The target is cold-shock protein.

Target sequence: MATGTVKWFNTTKGYGFIQPDGGGKDVFVHASAVERAGMGPLQEGQRIQFEEARDQRTGKTAASDLQAV

Starting antibody Fv, numbered sequentially along each chain: VH: QVQLQESGPGLVKPSQTLSLTCSFSGFSLSASGSSVGWIRQPSGKGLEWLAHIYWNDKKVYNPSLKSRLTISKDTSKNQVSLKITSVTAADTAVYFCAHSGGDIGVMAYWGQGTLVTVSS VL: DIQMTQSTSSLSASVGDRVTITCRASQSVKEGLNWYQQKPGKAVKLLIYYIDSLASGVPSRFSGSGSGTDYTLTISSLQQEDFATYFCQQDKNDVDTFGQGTKLEIK

Predicted structure:
């Protein structure tokens, strides 16, 4: 379980990016993951806990299991 | 598997309204973050984005064309429609629909396109 | 609006060459920069998304880089099937815009 800060989230397009604590590549987050977590739209600067998960269909890494901090 | 197919009139006379339909399968436009967009390409030219419609019925239009565009969806038929009013020869192009959503949030799935010619 | 400029409209290269295609945004697009490939008479294919992520089935000879306003697509060893037109696209804000395209031709 990693922690980071929402860099930006576009509520119209339904996706954004999380900047992980300690640096490294920003992590893609989709509105479907936000909805599964029962959260409202993510906001720039929001602190969040997440797992990095590989999507088997695309082979790409995205944030999952989102939790408020 | 995601599939999209455009259909349109082929030929439209100047000043008329061009109506296009995107029929799709393999995804739900009701899923959070899901969208369908329209892009066109005049012969020998680049891609011009026209509009998107999103799962929550939000609609976004190319600002330079907004007064002439109407996008709508029928989720029960898995269709998205685009209308372009007052067409001219400049609207002659191949028209594509594309799906954004779900896994990566970009237009990863495109139709093959349908040619529309505006001519008297 | 964010304008996307591909200053080179046409580029000639040989099989085996390293090819770089550039794209400049009128303002920062952050992670919202994508690349598409189009061959004549074919559907548009997503190549790279979010600056440097390869789309499914895209060979590893393709790579993307850049930040802020300046972005590049690189083909490390050009293959016959790579002759196509390449478009950059921004989707940072609600309004999408494409670059004009760079046509990669056989020398």
């Amino acid at each position: 379980m990693a922690t980071g800060t929402v860099k930006w989230f576009n509520t119209t397009k339904g996706y954004g990016f999380i900047q992980p604590d300690g640096g490294g590549k920003d992590v893609f987050v989709h509105a479907s993951a936000v909805e599964r977590a029962g959260m409202g739209p993510l906001q720039e600067g929001q602190r969040i806990q997440f797992e990095e998960a590989r999507d088997q269909r695309t082979g790409k890494t995205a944030a999952s299991d989102l939790q408020a901090v | 598997q995601v599939q999209l197919q455009e259909s349109g009139p082929g030929l439209v006379k100047p000043s008329q309204t061009l109506s296009l339909t995107c029929s799709f399968s393999g995804f739900s436009l009701s899923a959070s973050g899901s969208s369908v967009g329209w892009i066109r390409q005049p012969s020998g030219k680049g891609l011009e984005w026209l509009a998107h419609i999103y799962w929550n019925d939000k609609k976004v239009y190319n600002p330079s064309l907004k007064s002439r565009l109407t996008i709508s969806k029928d989720t029960s038929k898995n269709q998205v429609s685009l209308k372009i009013t007052s067409v001219t020869a400049a609207d002659t192009a191949v028209y594509f629909c594309a799906h954004s959503g779900g896994d990566i949030g970009v237009m990863a799935y495109w139709g093959q396109g349908t040619l529309v010619t505006v001519s008297s | 609006d964010i304008q996307m400029t591909q200053s080179t409209s046409s580029l000639s290269a040989s099989v085996g060459d390293r090819v770089t295609i550039t794209c400049r945004a009128s303002q920062s697009v952050k992670e919202g920069l994508n690349w598409y490939q189009q061959k004549p008479g074919k559907a548009v294919k997503l190549l790279i998304y979010y600056i440097d992520s390869l789309a499914s089935g895209v060979p590893s000879r393709f790579s993307g880089s850049g930040s802020g306003t300046d972005y590049t697509l690189t083909i490390s060893s050009l293959q016959q099937e790579d002759f196509a037109t390449y478009f950059c696209q921004q989707d940072k804000n609600d309004v999408d815009t494409f670059g004009q395209g760079t046509k990669l031709e056989i020398k």

All structures and outcomes here are computed predictions, not measurements.

## Mutant 1

Q: What does E to Q at light position 31 do?

A: Predicted binding is about the same, and the parent sequence stays. Light E31 forms a salt bridge with target K7 but lies near the negative target D26. Q31 gives up the bridge and hydrogen-bonds to D26, so lost attraction and relieved repulsion may cancel.

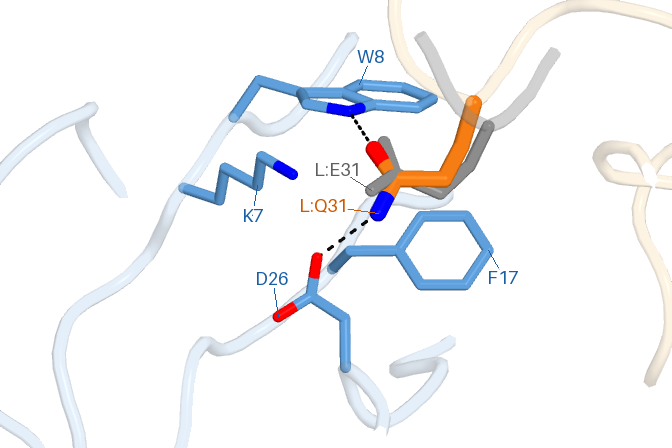
E to Q at light position 31, with the old side chain gray, the new one orange, and target K7, W8, F17 and D26 blue. Each close-up shows one of several predicted models, with close polar atoms joined by dashes; a bond that most other predictions lack is treated as absent in the text.

## Mutant 2

Q: How does D to E at light position 96 fare?

A: The model sees little difference, so light D96 stays. Either acid forms a salt bridge with target K13, suggesting some tolerance for length.

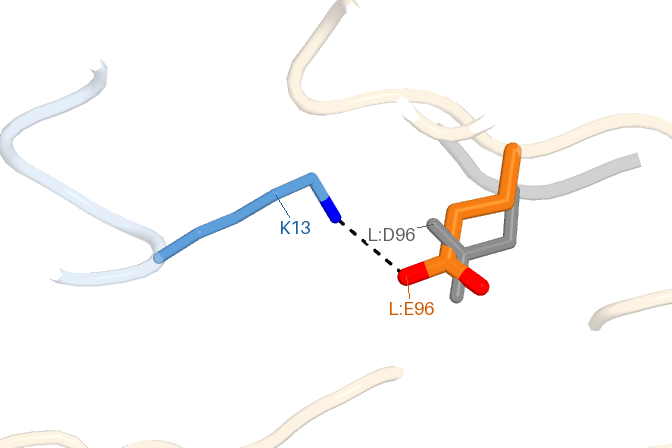
D to E at light position 96, beside target K13.

## Mutant 3

Q: What follows from K to Y at light position 92?

A: This mutant is a better predicted binder and becomes the parent sequence. Light Y92 keeps the backbone hydrogen bond to target N10 and adds contact with target W8. The meeting of aromatic rings probably explains the gain, which comes even though heavy D103 loses its salt bridge to target R57.

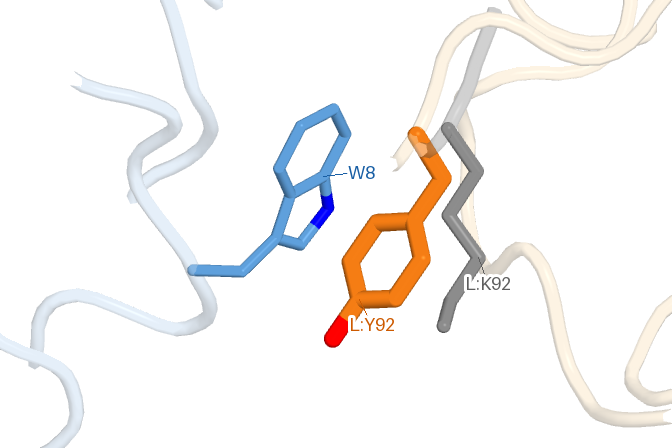
K to Y at light position 92, beside target W8.

## Mutant 4

Q: What is the effect of G to S at heavy position 33?

A: Expected binding hardly moves, and the mutation is dropped. Glycine only grazes target K13 and H30. Serine also brushes target G14 and A31, but seems too small to bury much surface.

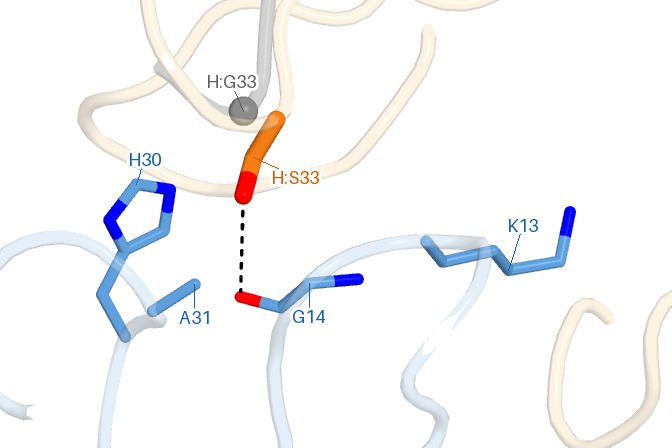
G to S at heavy position 33, with target K13, G14, H30 and A31.

## Mutant 5

Q: What happens with D to E at heavy position 103?

A: The mutant is about as likely to bind, by the model, so heavy D103 stays. In this parent the aspartate merely skims target F28. Glutamate sits near the like-charged target D55, with no evident benefit or penalty.

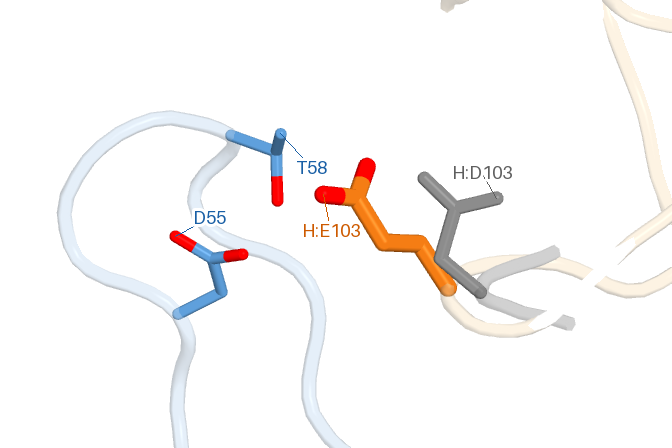
D to E at heavy position 103, with target D55 and T58.

## Mutant 6

Q: How does K to T at heavy position 58 compare?

A: It gives a comparable predicted binder and is not kept. Heavy K58 rests against target T12 and hydrogen-bonds to it, whereas threonine hardly reaches it. That contact apparently contributes little.

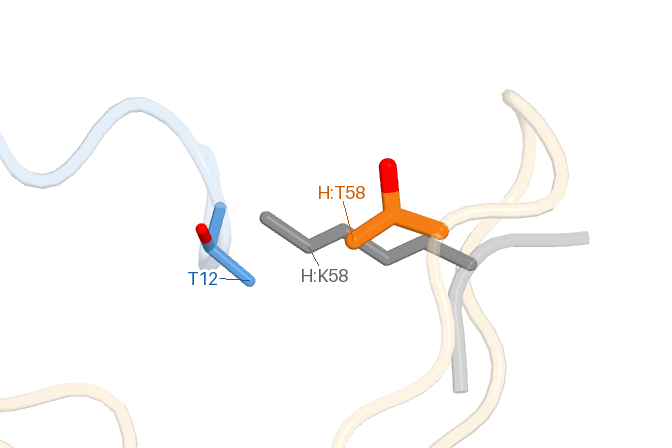
K to T at heavy position 58, beside target T12.

## Mutant 7

Q: What does G to Y at heavy position 33 do?

A: The mutant is expected to be a far stronger binder and becomes the parent sequence. Where glycine made only glancing contact, heavy Y33 lies against target K13, G14, H30 and A31. The ring plausibly covers surface that serine could not. Elsewhere, light D91 and N93 gain backbone hydrogen bonds to target K13, while heavy S32 loses its hydrogen bond to target E35.

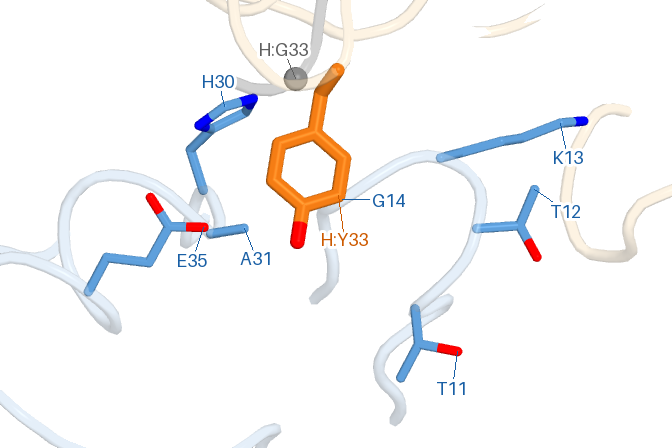
G to Y at heavy position 33, with target residues including K13, G14, H30 and A31.

## Mutant 8

Q: What comes of D to I at light position 96?

A: The result is a poorer predicted binder, so light D96 stays. Isoleucine cannot form the salt bridge to target K13 and finds no lasting contact in its place, the likely cause of the decline. Other contacts shift too, including loss of the backbone hydrogen bond between light Y92 and target N10.

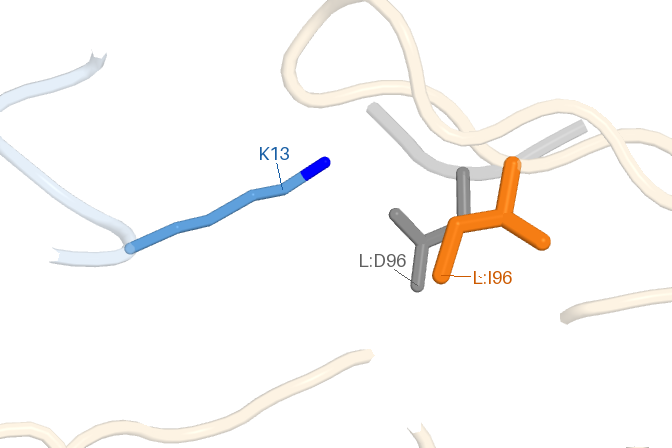
D to I at light position 96, beside target K13.

## Mutant 9

Q: How does G to L at heavy position 105 fare?

A: By the model, this mutant is far more likely to bind, and it becomes the parent sequence. Glycine scarcely meets target Y15, whereas leucine nestles against target G14, Y15 and H30. A nonpolar side chain probably fills unused space beside those rings. Heavy Y33 also gains a hydrogen bond to target E35.

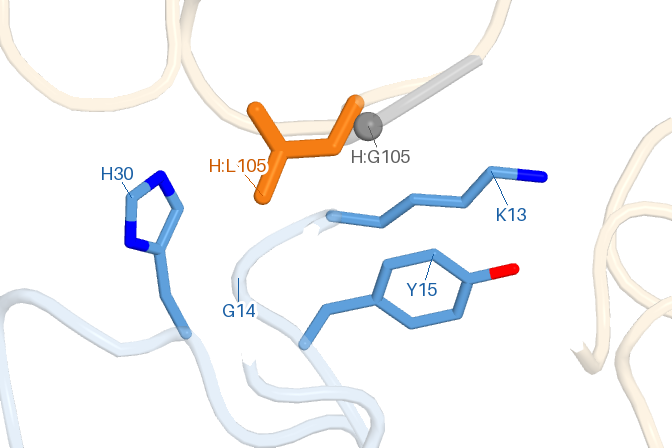
G to L at heavy position 105, with target K13, G14, Y15 and H30.

## Mutant 10

Q: What is the effect of S to D at light position 53?

A: Predicted binding holds level, and the parent sequence stands. Serine has only slight contact with target K60, while aspartate forms a salt bridge to target K25. That lysine already pairs with light D52 in the parent, so another acid may add little.

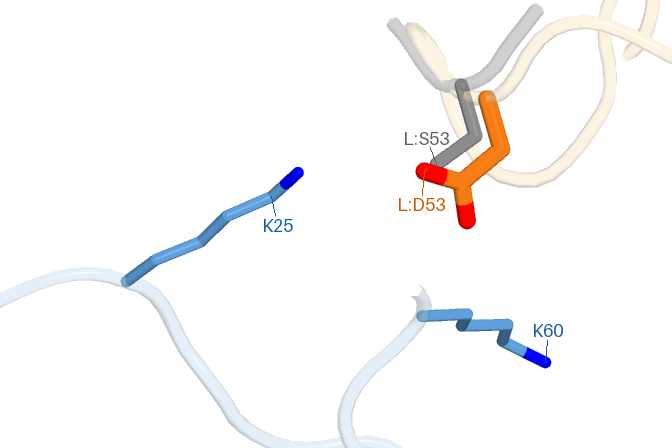
S to D at light position 53, with target K25 and K60.

## Mutant 11

Q: What does E to Q at light position 31 do in the current parent sequence?

A: Again the model finds little change, and light E31 stays. Glutamine keeps the hydrogen bond to target W8 and the contact with target F17. Trading the salt bridge with target K7 for a hydrogen bond to target D26 still looks like an even exchange.

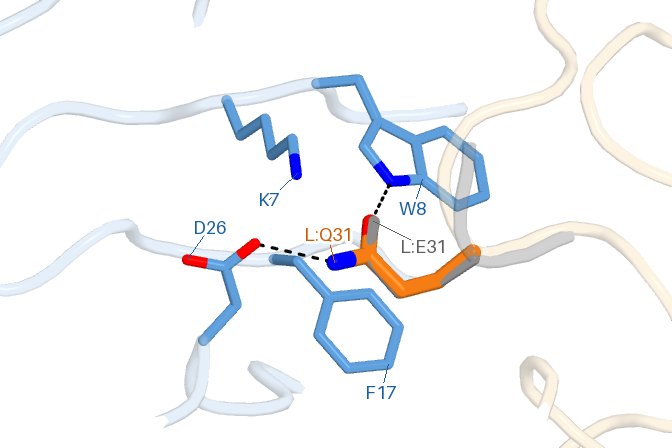
E to Q at light position 31, with target K7, W8, F17 and D26.

## Mutant 12

Q: What follows from Y to V at light position 50?

A: A weaker binder is expected, so light Y50 stays. Tyrosine spans target Y15, F17 and F28, an aromatic patch on the strands. Valine still meets Y15 and F17 but loses F28, suggesting that the ring's reach matters.

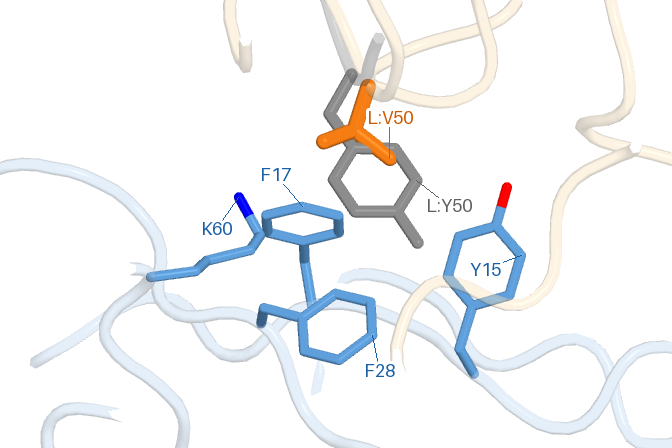
Y to V at light position 50, with target Y15, F17, F28 and K60.

## Mutant 13

Q: How does K to H at light position 30 compare?

A: The two are similar predicted binders, and light K30 stays. Histidine still lies against target K7 and W8 but lacks lysine's salt bridge to target E44, which therefore seems dispensable.

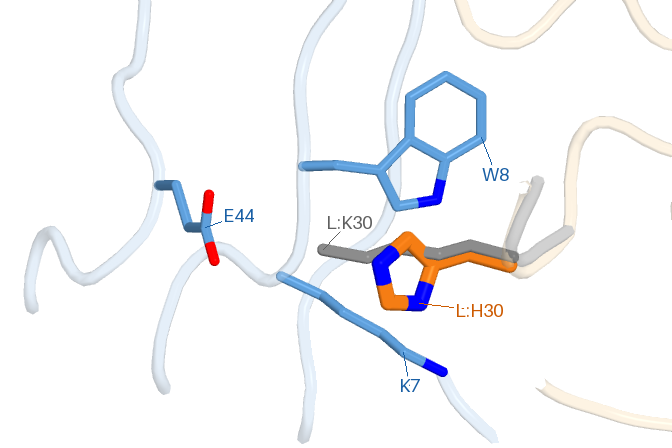
K to H at light position 30, with target K7, W8 and E44.

## Mutant 14

Q: What happens with D to S at light position 52?

A: Modelled binding is essentially unchanged, and the mutation is dropped. The salt bridge to target K25 dwindles to a faint contact. Charge pairs on a protein surface often contribute little because water competes for both partners, which may apply here.

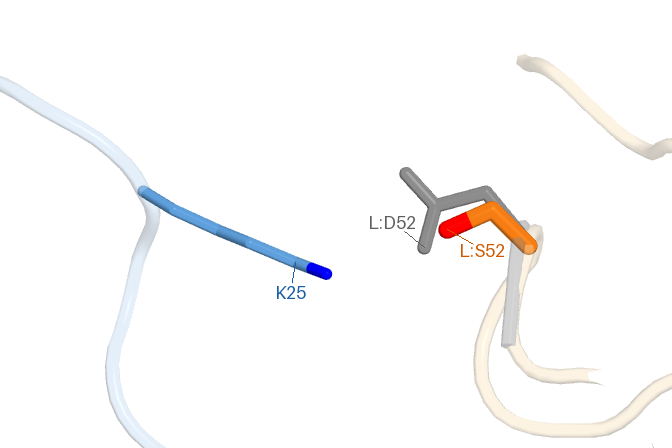
D to S at light position 52, beside target K25.

## Mutant 15

Q: What comes of Y to K at heavy position 33?

A: This mutant is far less likely to bind, by the model, so heavy Y33 stays. Lysine replaces the hydrogen bond to target E35 with a salt bridge, but loses the close fit against target G14 and A31. Covering that surface appears to matter much more than pairing charges.

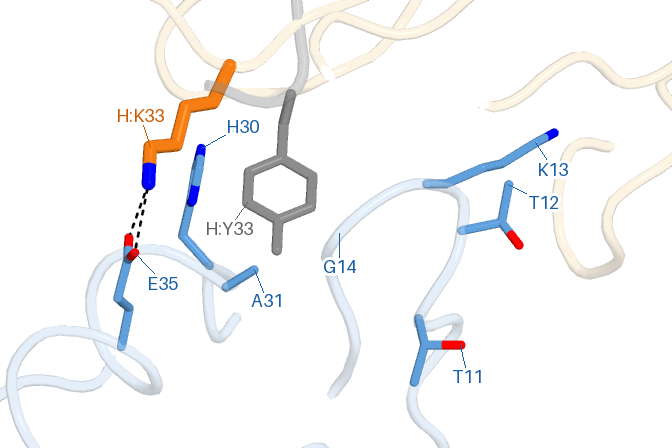
Y to K at heavy position 33, with target residues including G14, A31 and E35.

## Mutant 16

Q: What does I to L at heavy position 104 do?

A: Expected binding is much the same, and the parent sequence stands. Isoleucine only brushes target F28 and T58, and leucine makes no consistent contact, so there is probably little to lose.

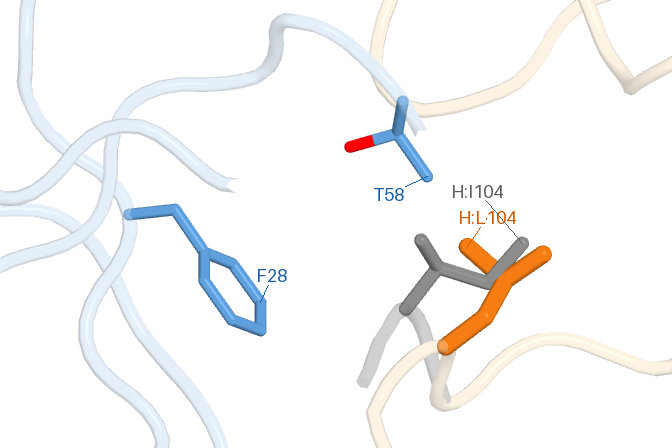
I to L at heavy position 104, with target F28 and T58.

## What the predictions favor

The best design carries K to Y at light position 92, G to Y at heavy position 33 and G to L at heavy position 105. It is a far better predicted binder than the start, with a confidently modelled interface.

Final sequence: VH: QVQLQESGPGLVKPSQTLSLTCSFSGFSLSASYSSVGWIRQPSGKGLEWLAHIYWNDKKVYNPSLKSRLTISKDTSKNQVSLKITSVTAADTAVYFCAHSGGDILVMAYWGQGTLVTVSS VL: DIQMTQSTSSLSASVGDRVTITCRASQSVKEGLNWYQQKPGKAVKLLIYYIDSLASGVPSRFSGSGSGTDYTLTISSLQQEDFATYFCQQDYNDVDTFGQGTKLEIK

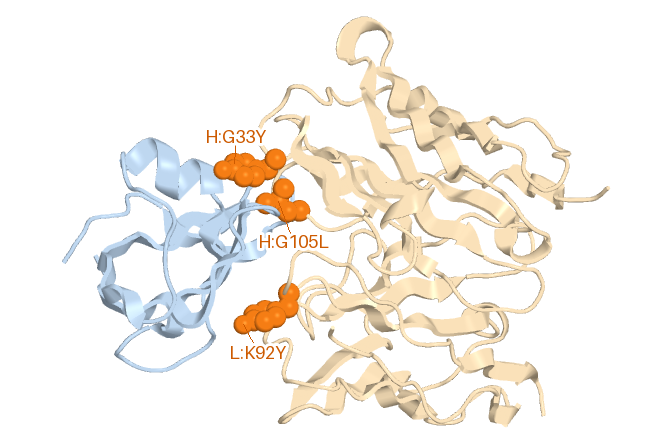
The final complex, with the target pale blue, the binder pale orange and side chains that differ from the start as orange spheres.

The predictions chiefly favor large aromatic or nonpolar side chains fitted on and around the target's rings. On the heavy chain, that means Y33 against target G14 and A31, and L105 against target G14, Y15 and H30. On the light chain, it means Y92 at target W8 and Y50 across target Y15, F17 and F28.

They also favor an acid, D or E, at light position 96 to pair with target K13. Salt bridges at light positions 30, 31, 52 and 53 seem individually optional. The choices to avoid are G, S or K at heavy position 33, glycine at heavy position 105, a return to lysine at light position 92, shrinking light Y50 to valine, and replacing the acid at light position 96 with isoleucine.